# Reading a nanobody interface on a Pseudomonas GntR protein

The target is a GntR C-terminal domain-containing protein from an unclassified Pseudomonas, and the sequence here may cover just one domain. The site is a mostly helical surface with an adjoining loop, rich in charged and polar side chains.

Target: MAAPDLEQTRQILHARRLTEITLVRLACQQPRRQLQPLRELIAQEREAIARDQRGPAIRLSGEFHLQLAEIAGNGPLAQFLGSLVPLTSLAIAQFEGQARNYCSWQEHSKIIDALQEADAEKAETLMNQHLAHLEQRLLGGL

Starting nanobody: QVQLQESGGGLVQPGGSLRLSCAASGTTISENFMGWYRQAPGKERELVASIESDGKLDYAESVEGRFTISRDNVKNTLYLQMNSLKPEDTAMYYCRDIDLDSWGQGTQVTVSS

A model of the two together, with the target as the first chain:
């Protein structure tokens, strides 16, 4: 799988933002949403970053979004997101140093808190900001 | 601009103790994920100890029980207390702000038998 170029990356991130704000709203509507697996992914990502394990950290950050999509309970949207997240992970891996200071686990933790409160507007705002921050780091630093 | 300045390294006999300091500017140590790393000649750099903003600690298995990470929020300084030093602890020690991926220049610790 070839890493996307800058314009492809912009389009993929835009598609992710449209899709993921919908998915977090759906996740807030799931009365049996299990958030512990998301918190475990954050913990694993933090450990990978502390140990300078860049590849695992990027993979774990992406897995957070895919697990959240499973919680949302819409199979077609989750499958569509599954086609996008690996492409963004490749883009992150290609940018040496530029995305390293990106503190995704802190932003992910705030999204989980909004999911726990079933606060759909807050969850959408936080996810949109998170993906906008990623876009700025990948595209604005060039 | 973040700057991290390590100090406190030196030559010490096995069984001895040292305390490393990392003075920070441009960042607030109490708000960030901070760590001490070491790199021995010919080896990869490894995490020795870390402290999160909420105070959660982690230690490499090889130093647990002997090393203690701490911080002084008034002085904005990170510490590594190293007790019962062994020749295997000989390395260049680095302070890192993990959230900002900022590194100090390092301080040498040499444990000579």
């Amino acid at each position: 799988m070839a890493a996307p170029d800058l314009e492809q990356t912009r389009q993929i991130l835009h598609a992710r933002r449209l899709t993921e704000i919908t998915l977090v709203r759906l996740a807030c509507q799931q009365p049996r949403r299990q958030l512990q697996p998301l918190r475990e992914l954050i913990a694993q990502e933090r450990e990978a970053i502390a140990r300078d394990q860049r590849g695992p950290a990027i993979r774990l950050s992406g897995e957070f979004h895919l697990q959240l999509a499973e919680i949302a309970g819409n199979g077609p949207l989750a499958q569509f997101l599954g086609s996008l997240v690996p492409l963004t992970s490749l883009a992150i891996a290609q940018f040496e140093g530029q995305a390293r200071n990106y503190c995704s686990w802190q932003e992910h933790s705030k999204i989980i808190d909004a999911l726990q409160e079933a606060d759909a507007e807050k969850a959408e705002t936080l996810m949109n900001q998170h993906l906008a921050h990623l876009e700025q780091r990948l595209l604005g630093g060039l | 601009q973040v700057q991290l300045q390590e100090s406190g390294g030196g030559l010490v006999q096995p069984g001895g103790s040292l305390r490393l300091s990392c003075a920070a500017s441009g960042t607030t140590i109490s708000e960030n994920f901070m760590g001490w790393y070491r790199q021995a000649p010919g080896k990869e750099r490894e995490l020795v100890a870390s402290i999160e903003s909420d105070g959660k600690l982690d230690y490499a298995e090889s130093v647990e029980g002997r090393f203690t990470i701490s911080r002084d929020n008034v002085k904005n300084t990170l510490y590594l207390q190293m007790n019962s030093l062994k020749p295997e602890d000989t390395a260049m020690y680095y302070c890192r702000d993990i959230d900002l991926d900022s590194w100090g220049q390092g301080t040498q610790v040499t444990v000579s038998s």

Every structure and binding outcome here is computed, with nothing measured in a lab. Numbering runs sequentially along each chain, without an antibody scheme. Each design is compared with the parent, the best sequence so far, and all swaps are in the nanobody. The first parent has no reliably modelled pose, so its contacts are unknown.

## The CDR2 and CDR3 loops

What does an aromatic ring do in CDR2? K56→Y replaces a flexible, positive lysine that has no assigned partner.

Result: Predicted binding is weaker. The pose stays uncertain, so contacts cannot explain the drop.

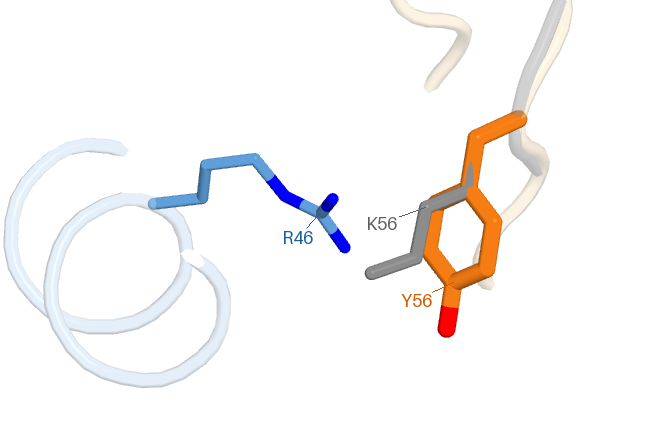
K56→Y near target R46, starting binder overlaid on the new pose, with the old side chain gray, the new one orange and target residues blue. These views use one predicted model apiece and draw its polar contacts as dashes; the text follows the consensus of the predictions, so the two can differ.

What if both loops change together? K56→H in CDR2 and R96→S in CDR3 replace two positive side chains with shorter polar ones.

Result: The pair is disfavored by the calculation. No dependable pose emerges, and either swap could be responsible.

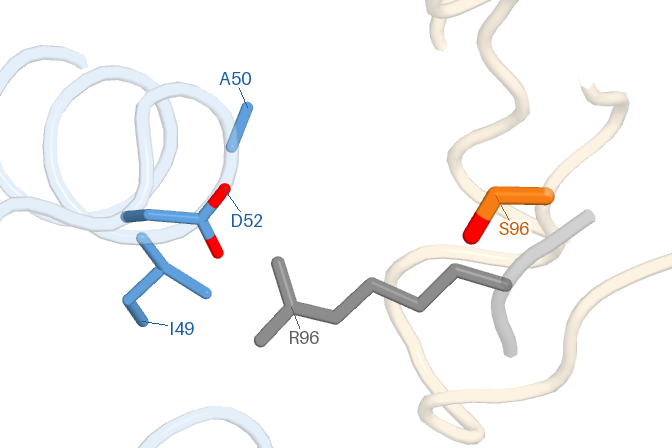
R96→S with target I49, A50 and D52.

Can tyrosine stand in for the CDR3 arginine? R96→Y keeps a large side chain but drops its charge.

Result: This design ranks lower. Its placement is unresolved, though bulk alone seems a poor substitute for arginine.

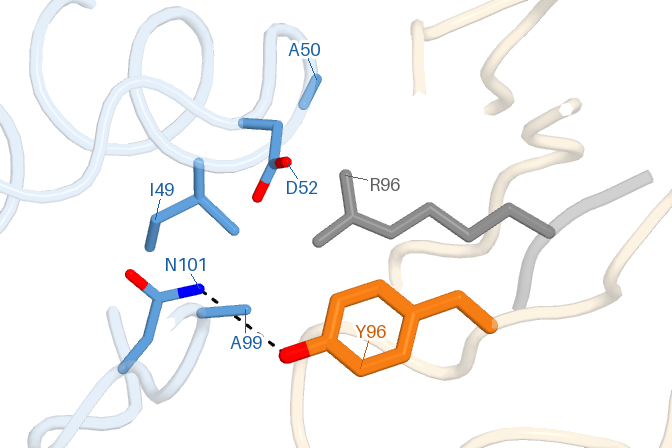
R96→Y with target I49, A50, D52, A99 and N101.

How about a small, neutral residue further along CDR3? D101→S trades a carboxylate for a hydroxyl.

Result: The nanobody is predicted to bind more weakly. The acid may be useful, but the model offers no trustworthy partner for it.

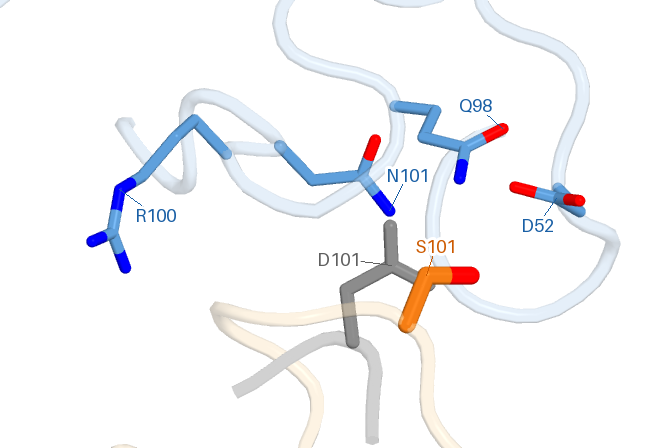
D101→S with target D52, Q98, R100 and N101.

Are the two basic residues interchangeable? R96→K keeps the charge while replacing arginine's flat guanidinium group with an amine.

Result: The calculation disfavors lysine. Arginine's reach or hydrogen bonding may matter, although there is still no firm pose to check.

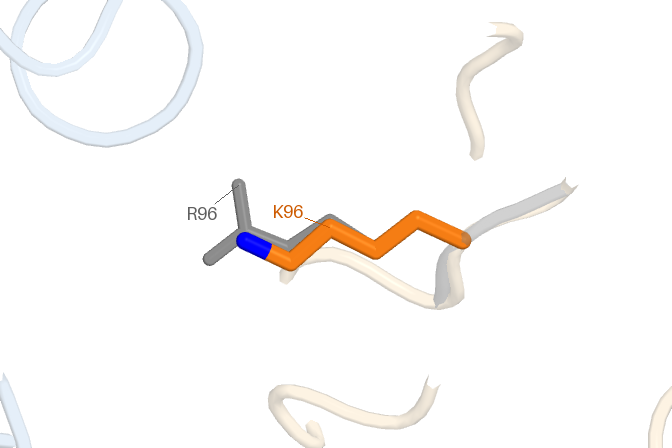
R96→K, starting binder overlaid on the new pose, with no target residue near enough to draw.

What happens with a more aromatic CDR3? D99→Y and D101→Y exchange two acids for broad rings.

Result: Binding is less likely, by the model. The docking remains unclear, and the two effects cannot be separated.

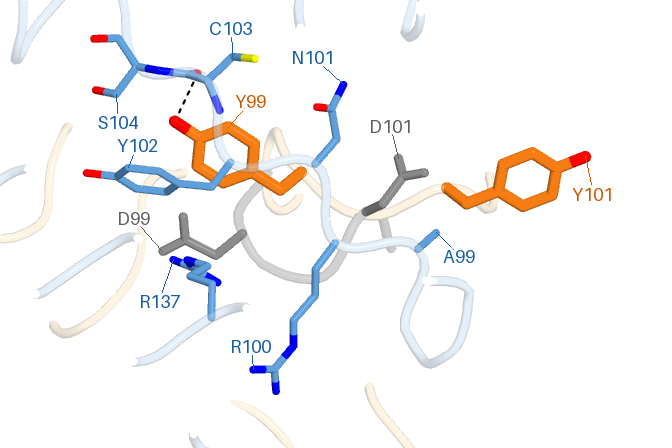
D99→Y and D101→Y by target residues A99 to S104 and R137, with the starting binder overlaid on the new pose.

Does the shape of a hydrophobic side chain count? I98→L moves a branch in this CDR3 residue without changing its size.

Result: Leucine ranks lower. Isoleucine's branching next to the backbone might help shape the loop, but no reliable contacts test that idea.

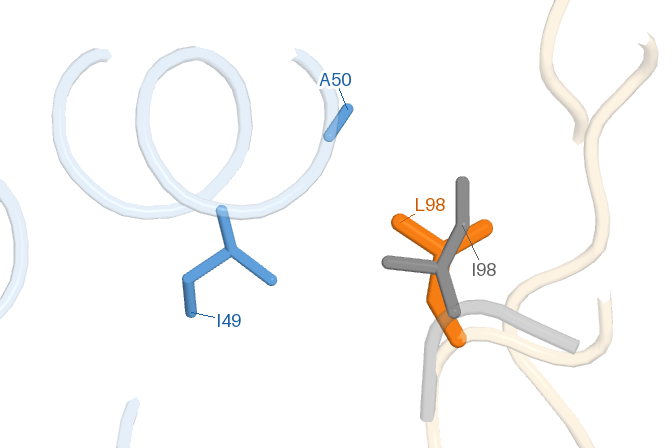
I98→L with target I49 and A50.

And a polar residue in the same place? I98→Q replaces the hydrocarbon with an amide-tipped chain.

Result: Predicted binding weakens, again without a settled pose. Together with leucine, this suggests a preference for isoleucine itself.

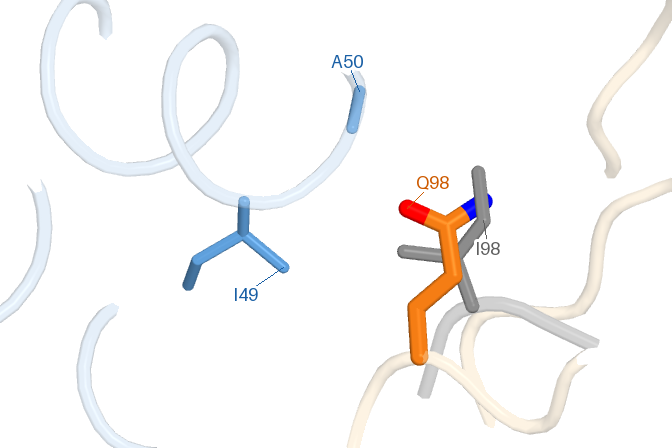
I98→Q with target I49 and A50.

What if the positive charge moves along CDR3? R96→N removes it from one position, and D101→K puts it in place of an acid.

Result: The combination is disfavored by the calculation. With two swaps and an uncertain complex, the cause stays open.

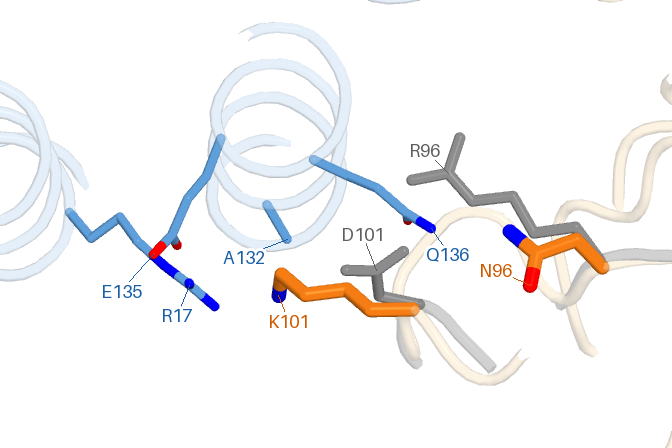
R96→N and D101→K with target R17, A132, E135 and Q136, starting binder overlaid on the new pose.

How does CDR2 respond to a charge reversal? D58→K turns a short acid into a long base.

Result: This design is predicted to bind more weakly. The model cannot place it securely enough to say why.

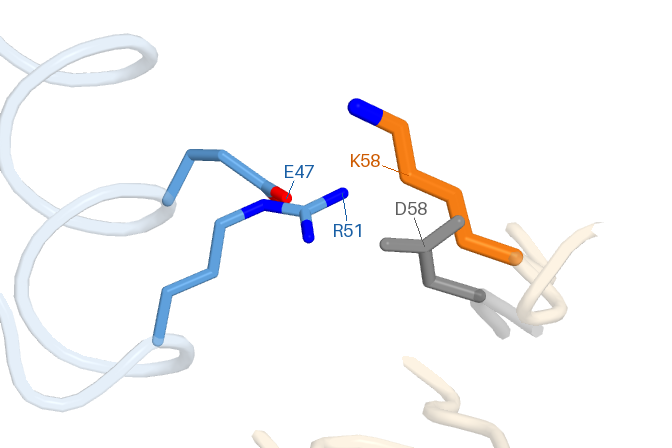
D58→K with target E47 and R51.

Does the charge in the middle of CDR3 matter? D99→Q substitutes a slightly longer, neutral side chain.

Result: The ranking is about the same, and the pose remains undefined. This acid appears dispensable here, but the starting sequence stays the parent.

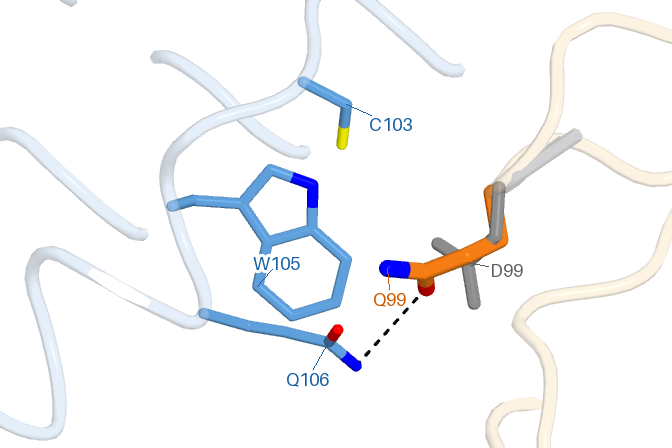
D99→Q with target C103, W105 and Q106.

What about an amide for an acid in CDR2? E52→Q removes a negative charge with little change in shape, at another position with no known contacts.

Result: Predicted binding is stronger, and this design becomes the parent. A pose now emerges, with nanobody Q52 grazing target R46 and E47. Losing the charge plausibly eases repulsion from E47, while the amide can still form hydrogen bonds.

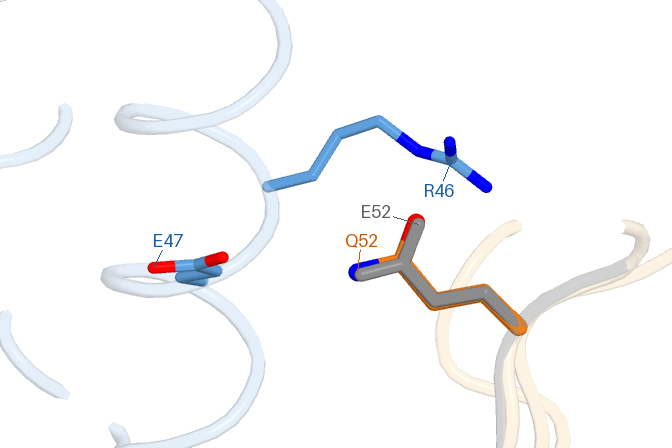
E52→Q with target R46 and E47, starting binder overlaid on the new pose.

## CDR3 beside target A50 and D52

What does removing a side chain do? In the new parent, nanobody I98 rests against target A50, and I98→G leaves only backbone there.

Result: The design ranks far lower and loses its defined pose. Glycine probably gives up the packing and loosens the loop. Since leucine and glutamine also ranked lower, the fit seems to depend on both shape and hydrophobicity.

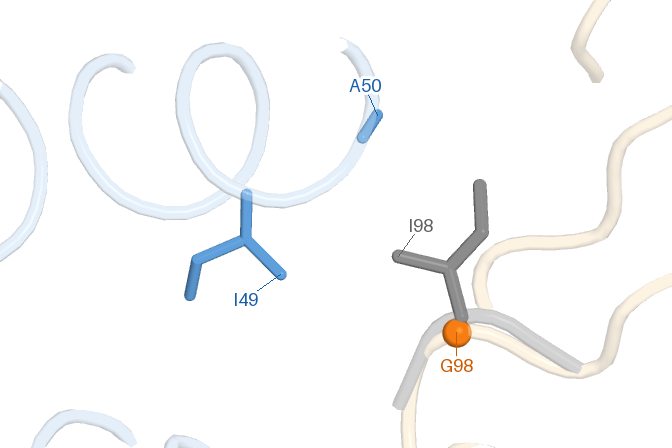
I98→G with target I49 and A50, the variant overlaid on the parent's pose.

Can position 96 take the opposite charge? R96→D replaces an arginine that forms a salt bridge with target D52 and a hydrogen bond to the backbone of target I49.

Result: Predicted binding is much weaker, and the model no longer settles on a pose. Aspartate would likely repel target D52 and cannot donate that hydrogen bond. The earlier lysine and tyrosine results suggest that charge and arginine's geometry both count.

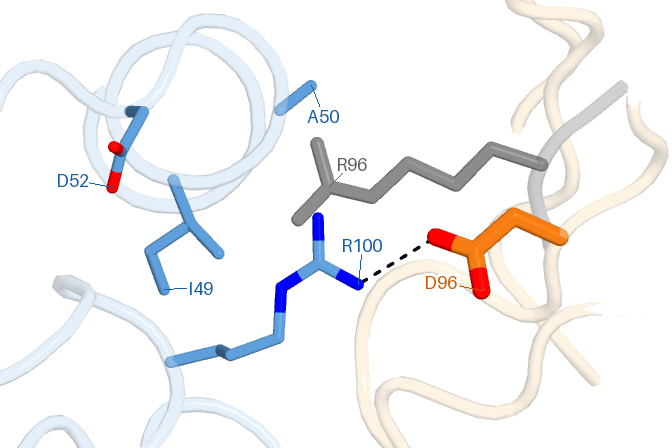
R96→D with target I49, A50, D52 and R100.

## CDR2 beside target E47

How does arginine compare with lysine here? K56→R changes a residue that forms a salt bridge with target E47.

Result: Arginine is favored by the calculation and joins Q52 in the parent. It bridges to both E40 and E47 of the target and lies against A43. Its broad, charged tip probably suits the two acids, which would also fit the lower rank of neutral tyrosine.

The pose shifts as well. Nanobody Q52 gains hydrogen bonds to target R46 and the backbone of A43, while nanobody D58 comes close to the like-charged target E47. The gain may therefore reflect more than one side chain.

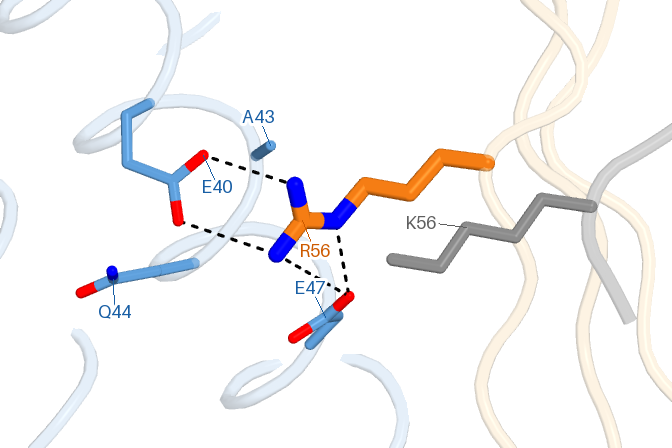
K56→R with target E40, A43, Q44 and E47.

## The contacts at target R51 and W105

What happens when a ring becomes a base and an acid becomes glycine? Y59→K changes a CDR2 residue whose backbone hydrogen-bonds to target R51. D99→G removes a CDR3 side chain that forms a salt bridge with target R46 and leans on target W105.

Result: The pair is predicted to bind more tightly, and both swaps are kept. K59 retains the backbone bond, while G99 only brushes target W105 and Q106. These contacts do not explain the gain, and neither swap can take the credit alone.

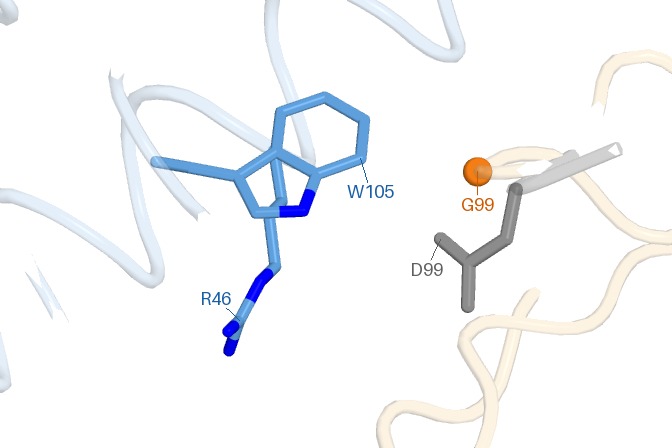
D99→G with target R46 and W105.

## What the target asks of a binder

The best design carries E52→Q, K56→R, Y59→K and D99→G. It ranks far above the start, with moderate confidence in its modelled interface.

Final nanobody: QVQLQESGGGLVQPGGSLRLSCAASGTTISENFMGWYRQAPGKERELVASIQSDGRLDKAESVEGRFTISRDNVKNTLYLQMNSLKPEDTAMYYCRDIGLDSWGQGTQVTVSS

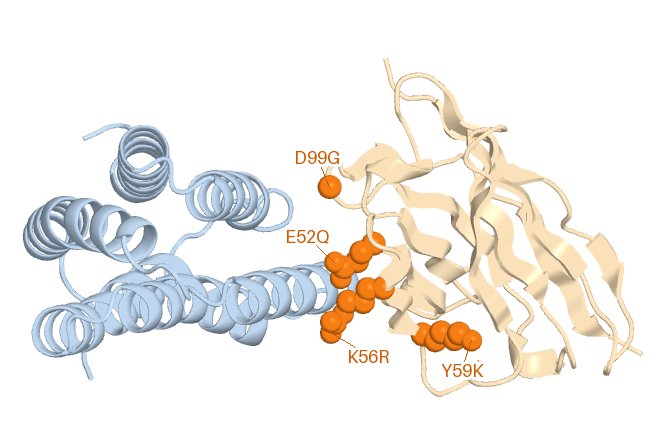
The final complex, target pale blue and nanobody pale orange, with side chains changed from the start as orange spheres.

In CDR2, the predictions favor a neutral hydrogen-bonding amide at 52, facing target A43 and R46, and arginine at 56, spanning target E40 and E47. They also prefer aspartate to lysine at 58. Despite its closeness to target E47, that acid forms a salt bridge with target R51 in the final model.

Target A50 is the center of the modelled packing. Nanobody F33, L47 and I98 gather around it, and Y37 hydrogen-bonds to its backbone. Of these, only position 98 is varied, and isoleucine outranks every alternative tried.

In CDR3, the predictions favor keeping D101, which pairs with target R100, and R96, although its earlier contacts are not evident in the final model. Positions 59 and 99 look more permissive, accepting lysine and glycine together.

The choices to avoid, by these predictions, are an acid at 52 or 96, tyrosine at 56, a charge reversal at 58 and glycine at 98.